# Substitutions in a nanobody against a Tat pathway signal sequence domain protein

The site on this Tat pathway signal sequence domain protein posed two chemical demands: its strands exposed backbone groups needing hydrogen-bond partners, alongside aliphatic and aromatic side chains suited to nonpolar cover. The starting nanobody met both mainly through CDR3. All structures and outcomes here were computed rather than measured.

Target: MRKSRLALSGAAAAGAIAISGLAAAPMASASAAASVTGSYAYYNSSTNVLTSRDTRVDGVSSVAQLRYVSNGTTYIATLTNSQGSGEQAQAQSSGLRGSVYVRACLNNRSAGTGVYGCSGWVATAA

Starting nanobody: QVQLVESGGGLVQAGGSLRLSCAASGLTFSDYNMGWFRQAPGKEREFVAAISWSGSTYYADSVKGRFTISRDNSKNTQYLQMNSLKPEDTAVYYCAALPFIGGLISQEPPYWGQGTQVTVSS

The predicted pose of the binder on its target:
């Protein structure tokens, strides 16, 4: 439930992310971005919004993917931005729990490539 | 276990109306985007309508202006009011919980109902 979600970004004030200190206080709020040339992907854990932004004028669509587990099964949702360079597409998630993983990819739709050229997965909280 | 149970389907004359209901259990309904899909004989299942957990609504072009989706979180139920029905609306209608709403997104809903038949005669 969104109203029970804690936006604890202020608690992450320390630049000294002491790996040794984090075991005691798992603070909730995290968001993650990933990119490759021509594609930016962002998942906002506070709003549950996945964003795909096209960052290059080349006729290739930007793609954002979110990997998550639901009911014991791993899924990949694929958001394709067909809006063109400088534009973005967004989708709002619901019901996701725990860790999710975001990455940026490309898709040359006119050439029929499918999803390719992906960044690595970046972990965040649902 | 999560269950989604549709009701309200049936036989109706063209131009008529039906209201479908989908009652949910085993999940925190107010946290979920919910949707309706339909599948006509020999066709792929297609999107009909969705409502976000925050109340925003989305419709396939073929049903805009005729169908209205709504939800009542106190009853863990979503509804599809179908007006001005046409023979091409004949299908099995499925309730689904949607992990995503918006954009051009490829996804697989993790929870589906069993379906309810809607038949629109001319």
């Amino acid at each position: 439930m969104r109203k029970s979600r804690l936006a604890l970004s202020g608690a992450a004030a320390a630049g000294a992310i002491a790996i040794s200190g984090l075991a005691a206080a798992p603070m909730a709020s995290a968001s993650a971005a990933a990119s490759v040339t021509g594609s930016y992907a962002y998942y906002n854990s506070s709003t549950n919004v996945l964003t795909s932004r096209d960052t290059r004028v080349d006729g290739v669509s930007s793609v954002a993917q979110l990997r998550y587990v639901s009911n014991g099964t791993t899924y990949i949702a694929t958001l394709t931005n067909s809006q063109g360079s400088g534009e973005q597409a967004q989708a709002q998630s619901s019901g996701l729990r725990g860790s999710v993983y975001v990455r940026a990819c490309l898709n040359n739709r006119s050439a029929g490539t499918g999803v390719y050229g992906c960044s690595g997965w970046v972990a965040t909280a649902a | 276990q999560v269950q989604l149970v549709e009701s309200g389907g049936g036989l109706v004359q063209a131009g008529g109306s039906l209201r479908l209901s989908c009652a949910a259990s085993g999940l925190t309904f107010s946290d979920y985007n919910m949707g309706w899909f339909r599948q006509a004989p020999g066709k792929e299942r297609e999107f009909v309508a969705a409502i976000s957990w925050s109340g925003s609504t989305y419709y396939a072009d073929s049903v805009k202006g005729r169908f209205t989706i709504s939800r009542d979180n106190s009853k863990n139920t979503q509804y599809l009011q179908m007006n001005s029905l046409k023979p091409e609306d004949t299908a099995v209608y499925y309730c689904a919980a949607l992990p995503f709403i918006g954009g051009l997104i490829s996804q697989e809903p993790p929870y589906w109902g069993q379906g309810t038949q809607v038949t629109v005669s001319s």

Numbering is sequential along each chain, not by an antibody scheme. Each mutant was built on, and compared with, the working design, the best so far.

## N33D and F100Y

Binder Asn33, in CDR1, hydrogen-bonded to target Ser94 and the Gln92 backbone. Phe100, in CDR3, lay against target Leu50, Leu66, Tyr68, Ala77, Ala91 and Ser93. Introduced together, N33D and F100Y were a large setback for predicted binding. The mutant could not be placed reliably. Losing an amide donor or burying a hydroxyl may have been responsible.

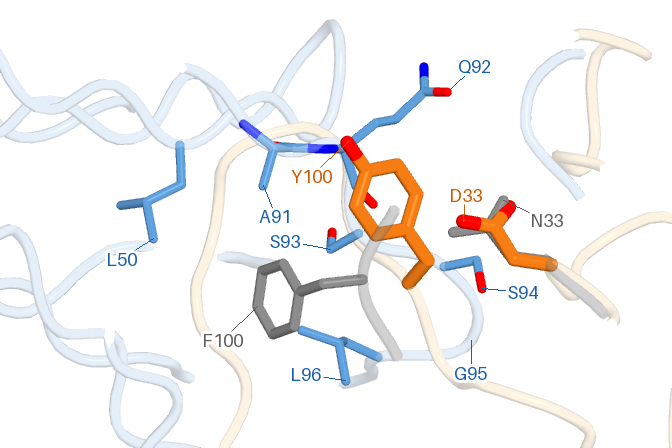
N33D and F100Y overlaid on the earlier pose near target Leu50, Gln92 and Ser94, with old side chains gray, new ones orange and target residues blue. Each close-up shows one of several predicted models, with close polar atoms joined by dashes; the text goes by what most predictions agree on, which may be fewer bonds.

## G103D and L104H

In CDR3, Gly103 and Leu104 paired backbones with target Gln90 and Thr80, respectively, and Leu104 also rested against Thr80. After G103D and L104H, the binder showed a large gain in predicted affinity and became the working design.

In a shifted pose, Asp103 kept its pairing, added a hydrogen bond to the target Gln90 backbone and contacted Ala89 and Gln90. His104 only grazed target Arg5 and Leu79. The added contacts may have helped, but neither substitution was tested alone.

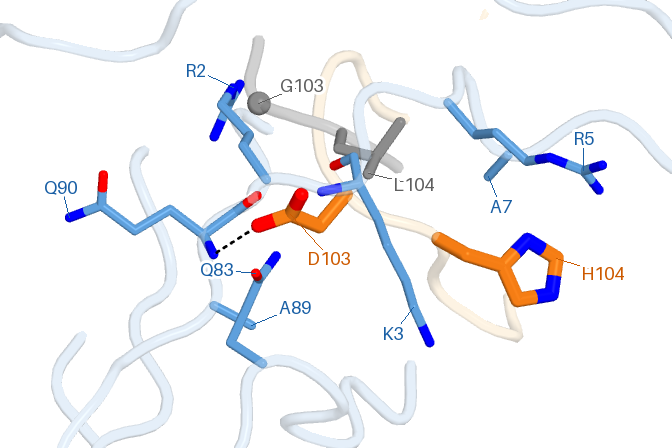
G103D and L104H near target Arg5, Ala89 and Gln90, with the old binder overlaid on the new pose.

## W53L and F100Y

Trp53, in CDR2, covered target Asn48, Ser94 and Gly95, while binder Phe100 occupied the patch around target Leu66. The binder bearing W53L and F100Y fell far below the working design in predicted binding. No dependable pose emerged. A second loss involving Tyr100 suggested a poorly tolerated hydroxyl, although removing the broad indole could also have mattered.

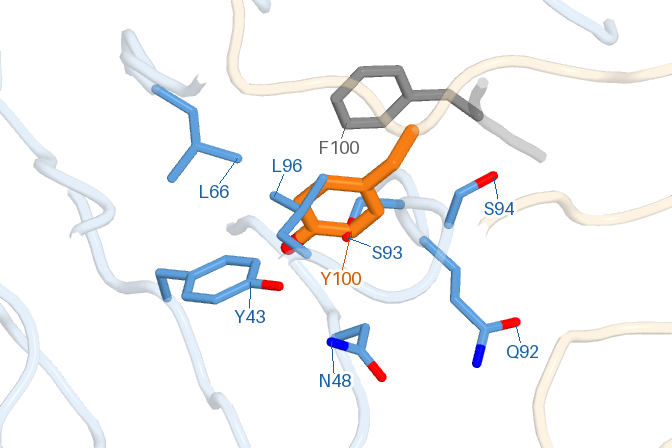
F100Y overlaid on the earlier pose near target Leu66, Gln92 and Ser93.

## N33D and D103G

Binder Asn33 bonded to target Gln92 and Ser94, and Asp103 engaged target Ala89 and Gln90. N33D with the reversion D103G was a major setback for modelled binding. The complex was unresolved. Unlike asparagine, aspartate cannot donate a side-chain hydrogen bond, a possible factor in both N33D mutants.

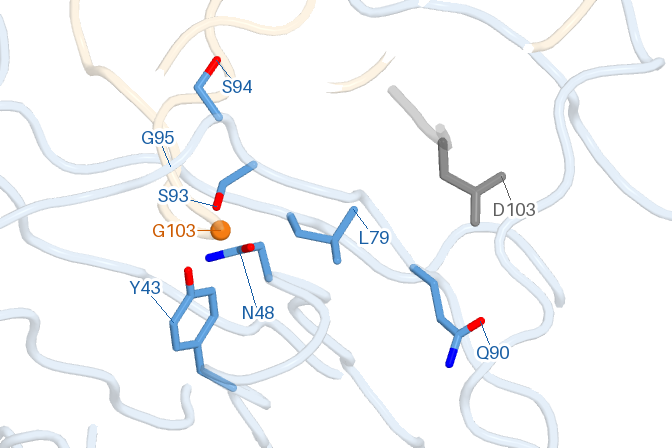
D103G overlaid on the earlier pose near target Leu79 and Gln90.

## N33Y and G102F

Binder Asn33 held target Gln92 and Ser94, whereas Gly102, in CDR3, merely brushed target Arg5, Leu6, Gln90 and Ala91. After N33Y and G102F, predicted affinity dropped sharply. The pose was uncertain, but either new ring could have crowded the interface.

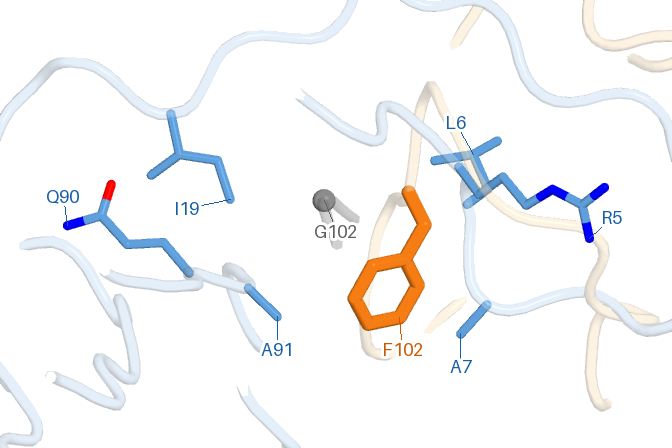
G102F overlaid on the earlier pose near target Arg5, Gln90 and Ala91.

## G102F and E108S

Binder Gly102 made only glancing contacts, while Glu108, also in CDR3, hydrogen-bonded to target Ser70 and leaned on Tyr75. The binder bearing G102F and E108S was predicted to underperform the working design by a wide margin. No reliable placement was found. Bulk at 102 was again suspect, though inseparable from loss of the glutamate.

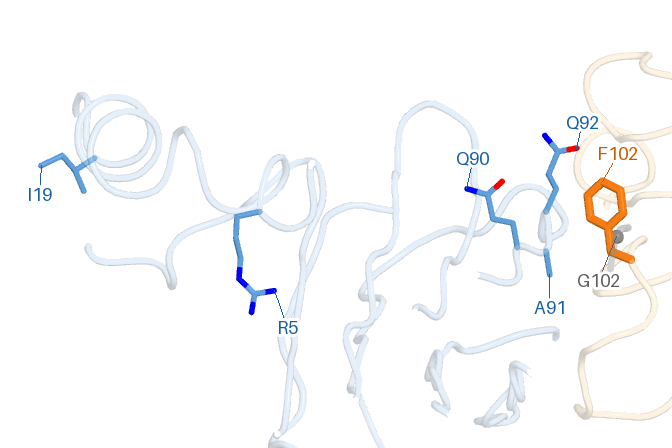
G102F near target Gln90, Ala91 and Gln92.

## A50W and D103Q

Binder Ala50, in CDR2, had no consistent target partner, and Asp103 contacted target Ala89 and Gln90. Together, A50W and D103Q were a severe setback for computed binding. Without a trustworthy pose, contacts could not explain the loss.

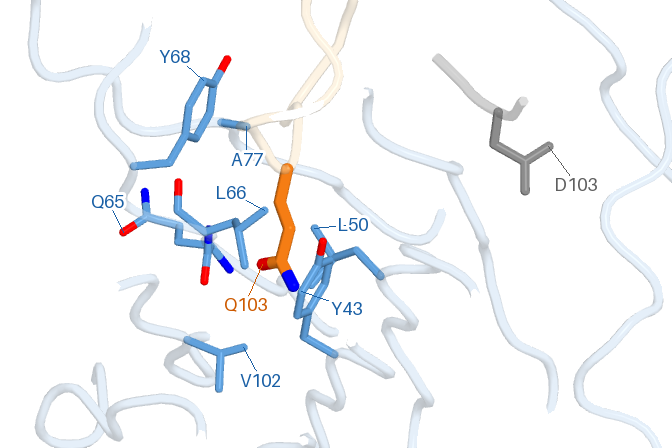
D103Q overlaid on the earlier pose, with target Leu66, Tyr68 and Ala77.

## L27Y and G102A

Leu27, in CDR1, made no lasting contact, and binder Gly102 skimmed target residues including Ala91. After L27Y and G102A, the binder showed a large loss in expected affinity.

Tyr27 remained unengaged. Ala102 pressed on target Ala91, the pose shifted, and binder Asp103 lost its backbone pairing with target Gln90. Together with both G102F mutants, this suggested that the loop needed glycine's small size or backbone freedom.

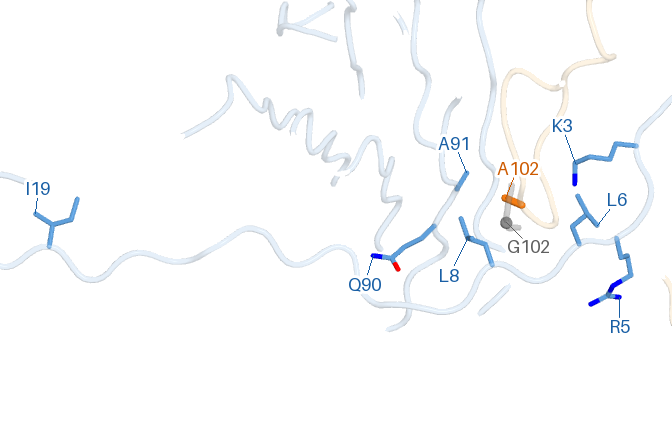
G102A near target Arg5, Gln90 and Ala91.

## Y58R and E108D

Tyr58, in CDR2, lightly touched target Gln92, and binder Glu108 engaged target Ser70 and Tyr75. The binder bearing Y58R and E108D underperformed the working design in predicted binding.

Arg58 found no stable partner. The shorter Asp108 still met target Tyr75 but bonded to Tyr68 instead of Ser70. As the pose moved, binder Phe100 lost target Ala91 and Gln92, which perhaps outweighed hydrogen bonds gained elsewhere.

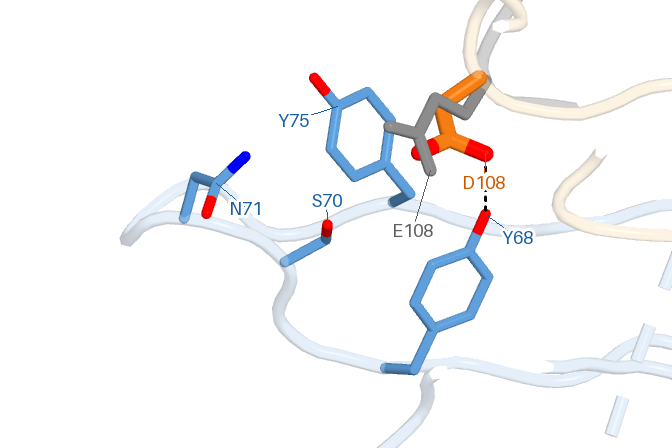
E108D near target Tyr68, Ser70 and Tyr75.

## S54D and P110Y

Ser54, in CDR2, lacked a regular contact, and Pro110, in CDR3, scarcely reached target Leu8. Introduced into this binder, S54D and P110Y were an improvement for predicted binding, and both entered the working design.

Tyr110 lay against target Ser70 and Gly95 and hydrogen-bonded to the Ser94 backbone, while Asp54 only grazed target Gln92. In the adjusted pose, binder Phe100 traded target Tyr68 for Leu50, and His104 paired backbones with target Thr80. Tyrosine, offering both a ring and hydrogen bonding, was the likelier contributor, though it was not isolated.

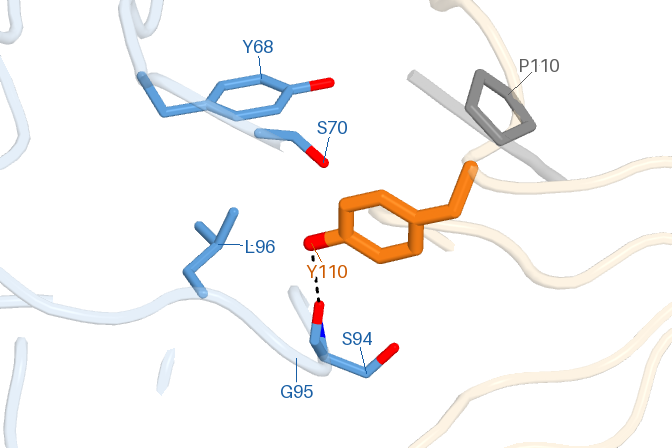
P110Y near target Ser70, Ser94 and Gly95, with the old binder overlaid on the new pose.

## D54E and I105P

Binder Asp54 sat at the fringe of target Gln92, and Ile105, in CDR3, covered target Ala77 and Leu79. After D54E and I105P, modelled affinity fell steeply.

Glu54 gained a hydrogen bond to target Gln92, but Pro105 left the nonpolar patch, and binder His104 and Ser106 lost their backbone bonds to target Thr80 and Thr78. Proline's constrained backbone probably distorted this stretch.

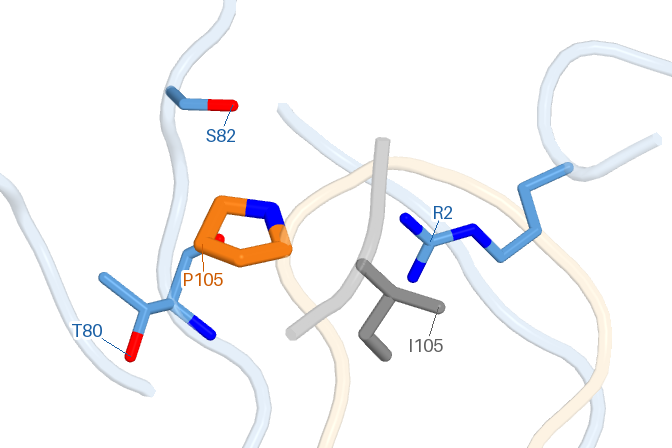
I105P near target Arg2, Thr80 and Ser82, with the old binder overlaid on the new pose.

## I105E and S106L

Binder Ile105 rested on target Ala77 and Leu79, and Ser106 paired with the target Thr78 backbone. The binder bearing I105E and S106L greatly underperformed the working design in the prediction.

Glu105 only brushed target Arg2, Thr80 and Ser82, Leu106 met target Arg109, and the backbone bonds to target Thr78 and Thr80 again disappeared. A carboxylate was probably ill suited to the nonpolar patch.

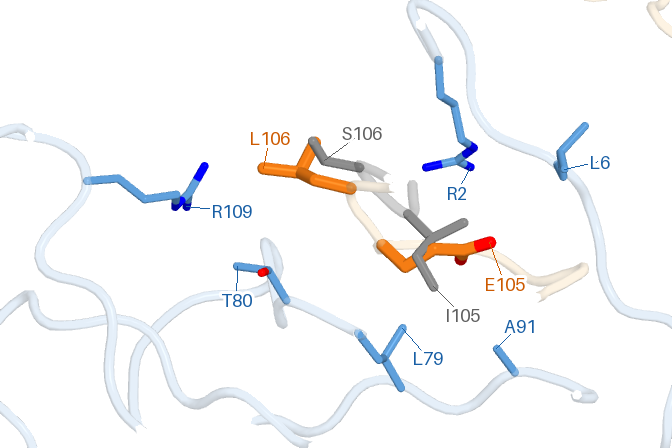
I105E and S106L near target Leu79, Thr80 and Arg109, with the old binder overlaid on the new pose.

## F100V and S106A

Binder Phe100 contacted target Leu50, Leu66, Ala77, Ala91 and Ser93, while Ser106 bonded to target Thr78. F100V and S106A were a large setback for predicted binding. No credible pose resulted. Because alanine can retain backbone bonds, valine's failure to fill the ring's space seemed the likelier cause.

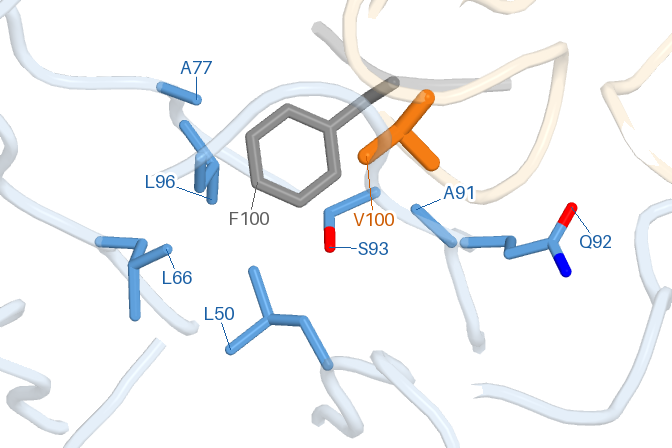
F100V overlaid on the earlier pose near target Leu50, Leu66 and Ala77.

## P99G and I101H

In CDR3, Pro99 touched target Tyr68 and paired backbones with Ser94, and Ile101 paired with target Gln92. After P99G and I101H, the binder lost much of its computed affinity. Its placement was uncertain. Replacing rigid proline and strand-favoring isoleucine may have loosened the segment carrying binder Phe100.

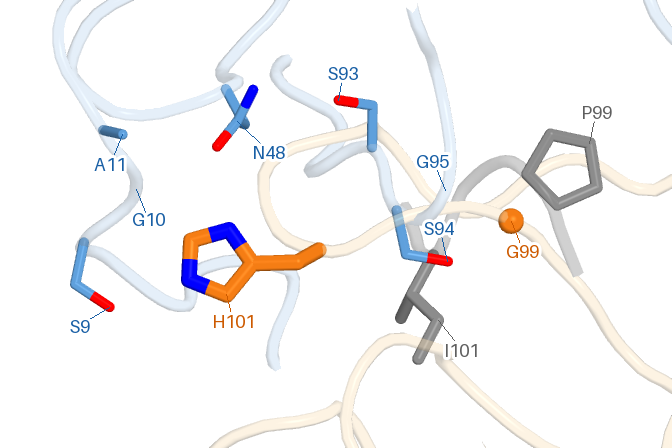
P99G and I101H overlaid on the earlier pose near target Ser93, Ser94 and Gly95.

## S52H and Y110V

Ser52, in CDR2, made marginal contact with target Gln92, and binder Tyr110 engaged target Ser70, Ser94 and Gly95. The binder bearing S52H and Y110V trailed far behind the working design in predicted binding. The complex could not be modelled with confidence. Valine lacks tyrosine's reach and hydroxyl, although crowding by His52 was also possible.

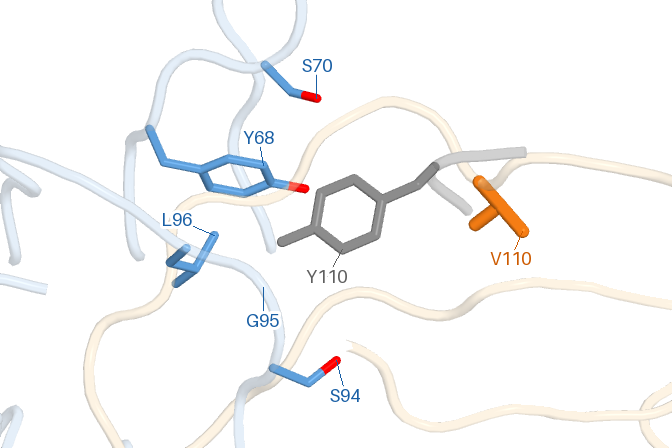
Y110V overlaid on the earlier pose near target Ser70, Ser94 and Gly95.

## G103D, L104H, S54D and P110Y combined

The best design carried these four substitutions. Its predicted binding far exceeded that of the starting nanobody, and its interface was modelled with confidence.

Final nanobody: QVQLVESGGGLVQAGGSLRLSCAASGLTFSDYNMGWFRQAPGKEREFVAAISWDGSTYYADSVKGRFTISRDNSKNTQYLQMNSLKPEDTAVYYCAALPFIGDHISQEPYYWGQGTQVTVSS

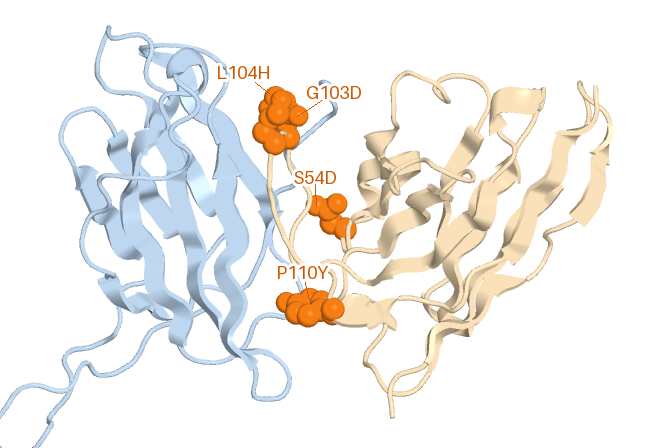
The whole final complex, with the target pale blue, the binder pale orange and the substituted side chains as orange spheres.

The predictions favored a CDR3 that paired its backbone with the target's: binder residues 99 and 101 with target Ser94 and Gln92, and 104 and 106 with target Thr80 and Thr78. They favored nonpolar cover from binder Phe100 and Ile105, a neutral amide at 33, glycine at 102 and a hydrogen-bonding aromatic at 110. Binder Asp103 and His104 were favored as a pair, although only His104 kept steady contacts in the final complex. Binder Trp53 against target Gln92 and Ser94, and a salt bridge from binder Asp31 to target Arg97, extended the interface.

The predictions disfavored tyrosine or valine at binder position 100, aspartate or tyrosine at 33, added bulk at 102, proline or glutamate at 105, and changes likely to disturb the paired backbone. Because substitutions always came in pairs, each single-position preference remained an inference.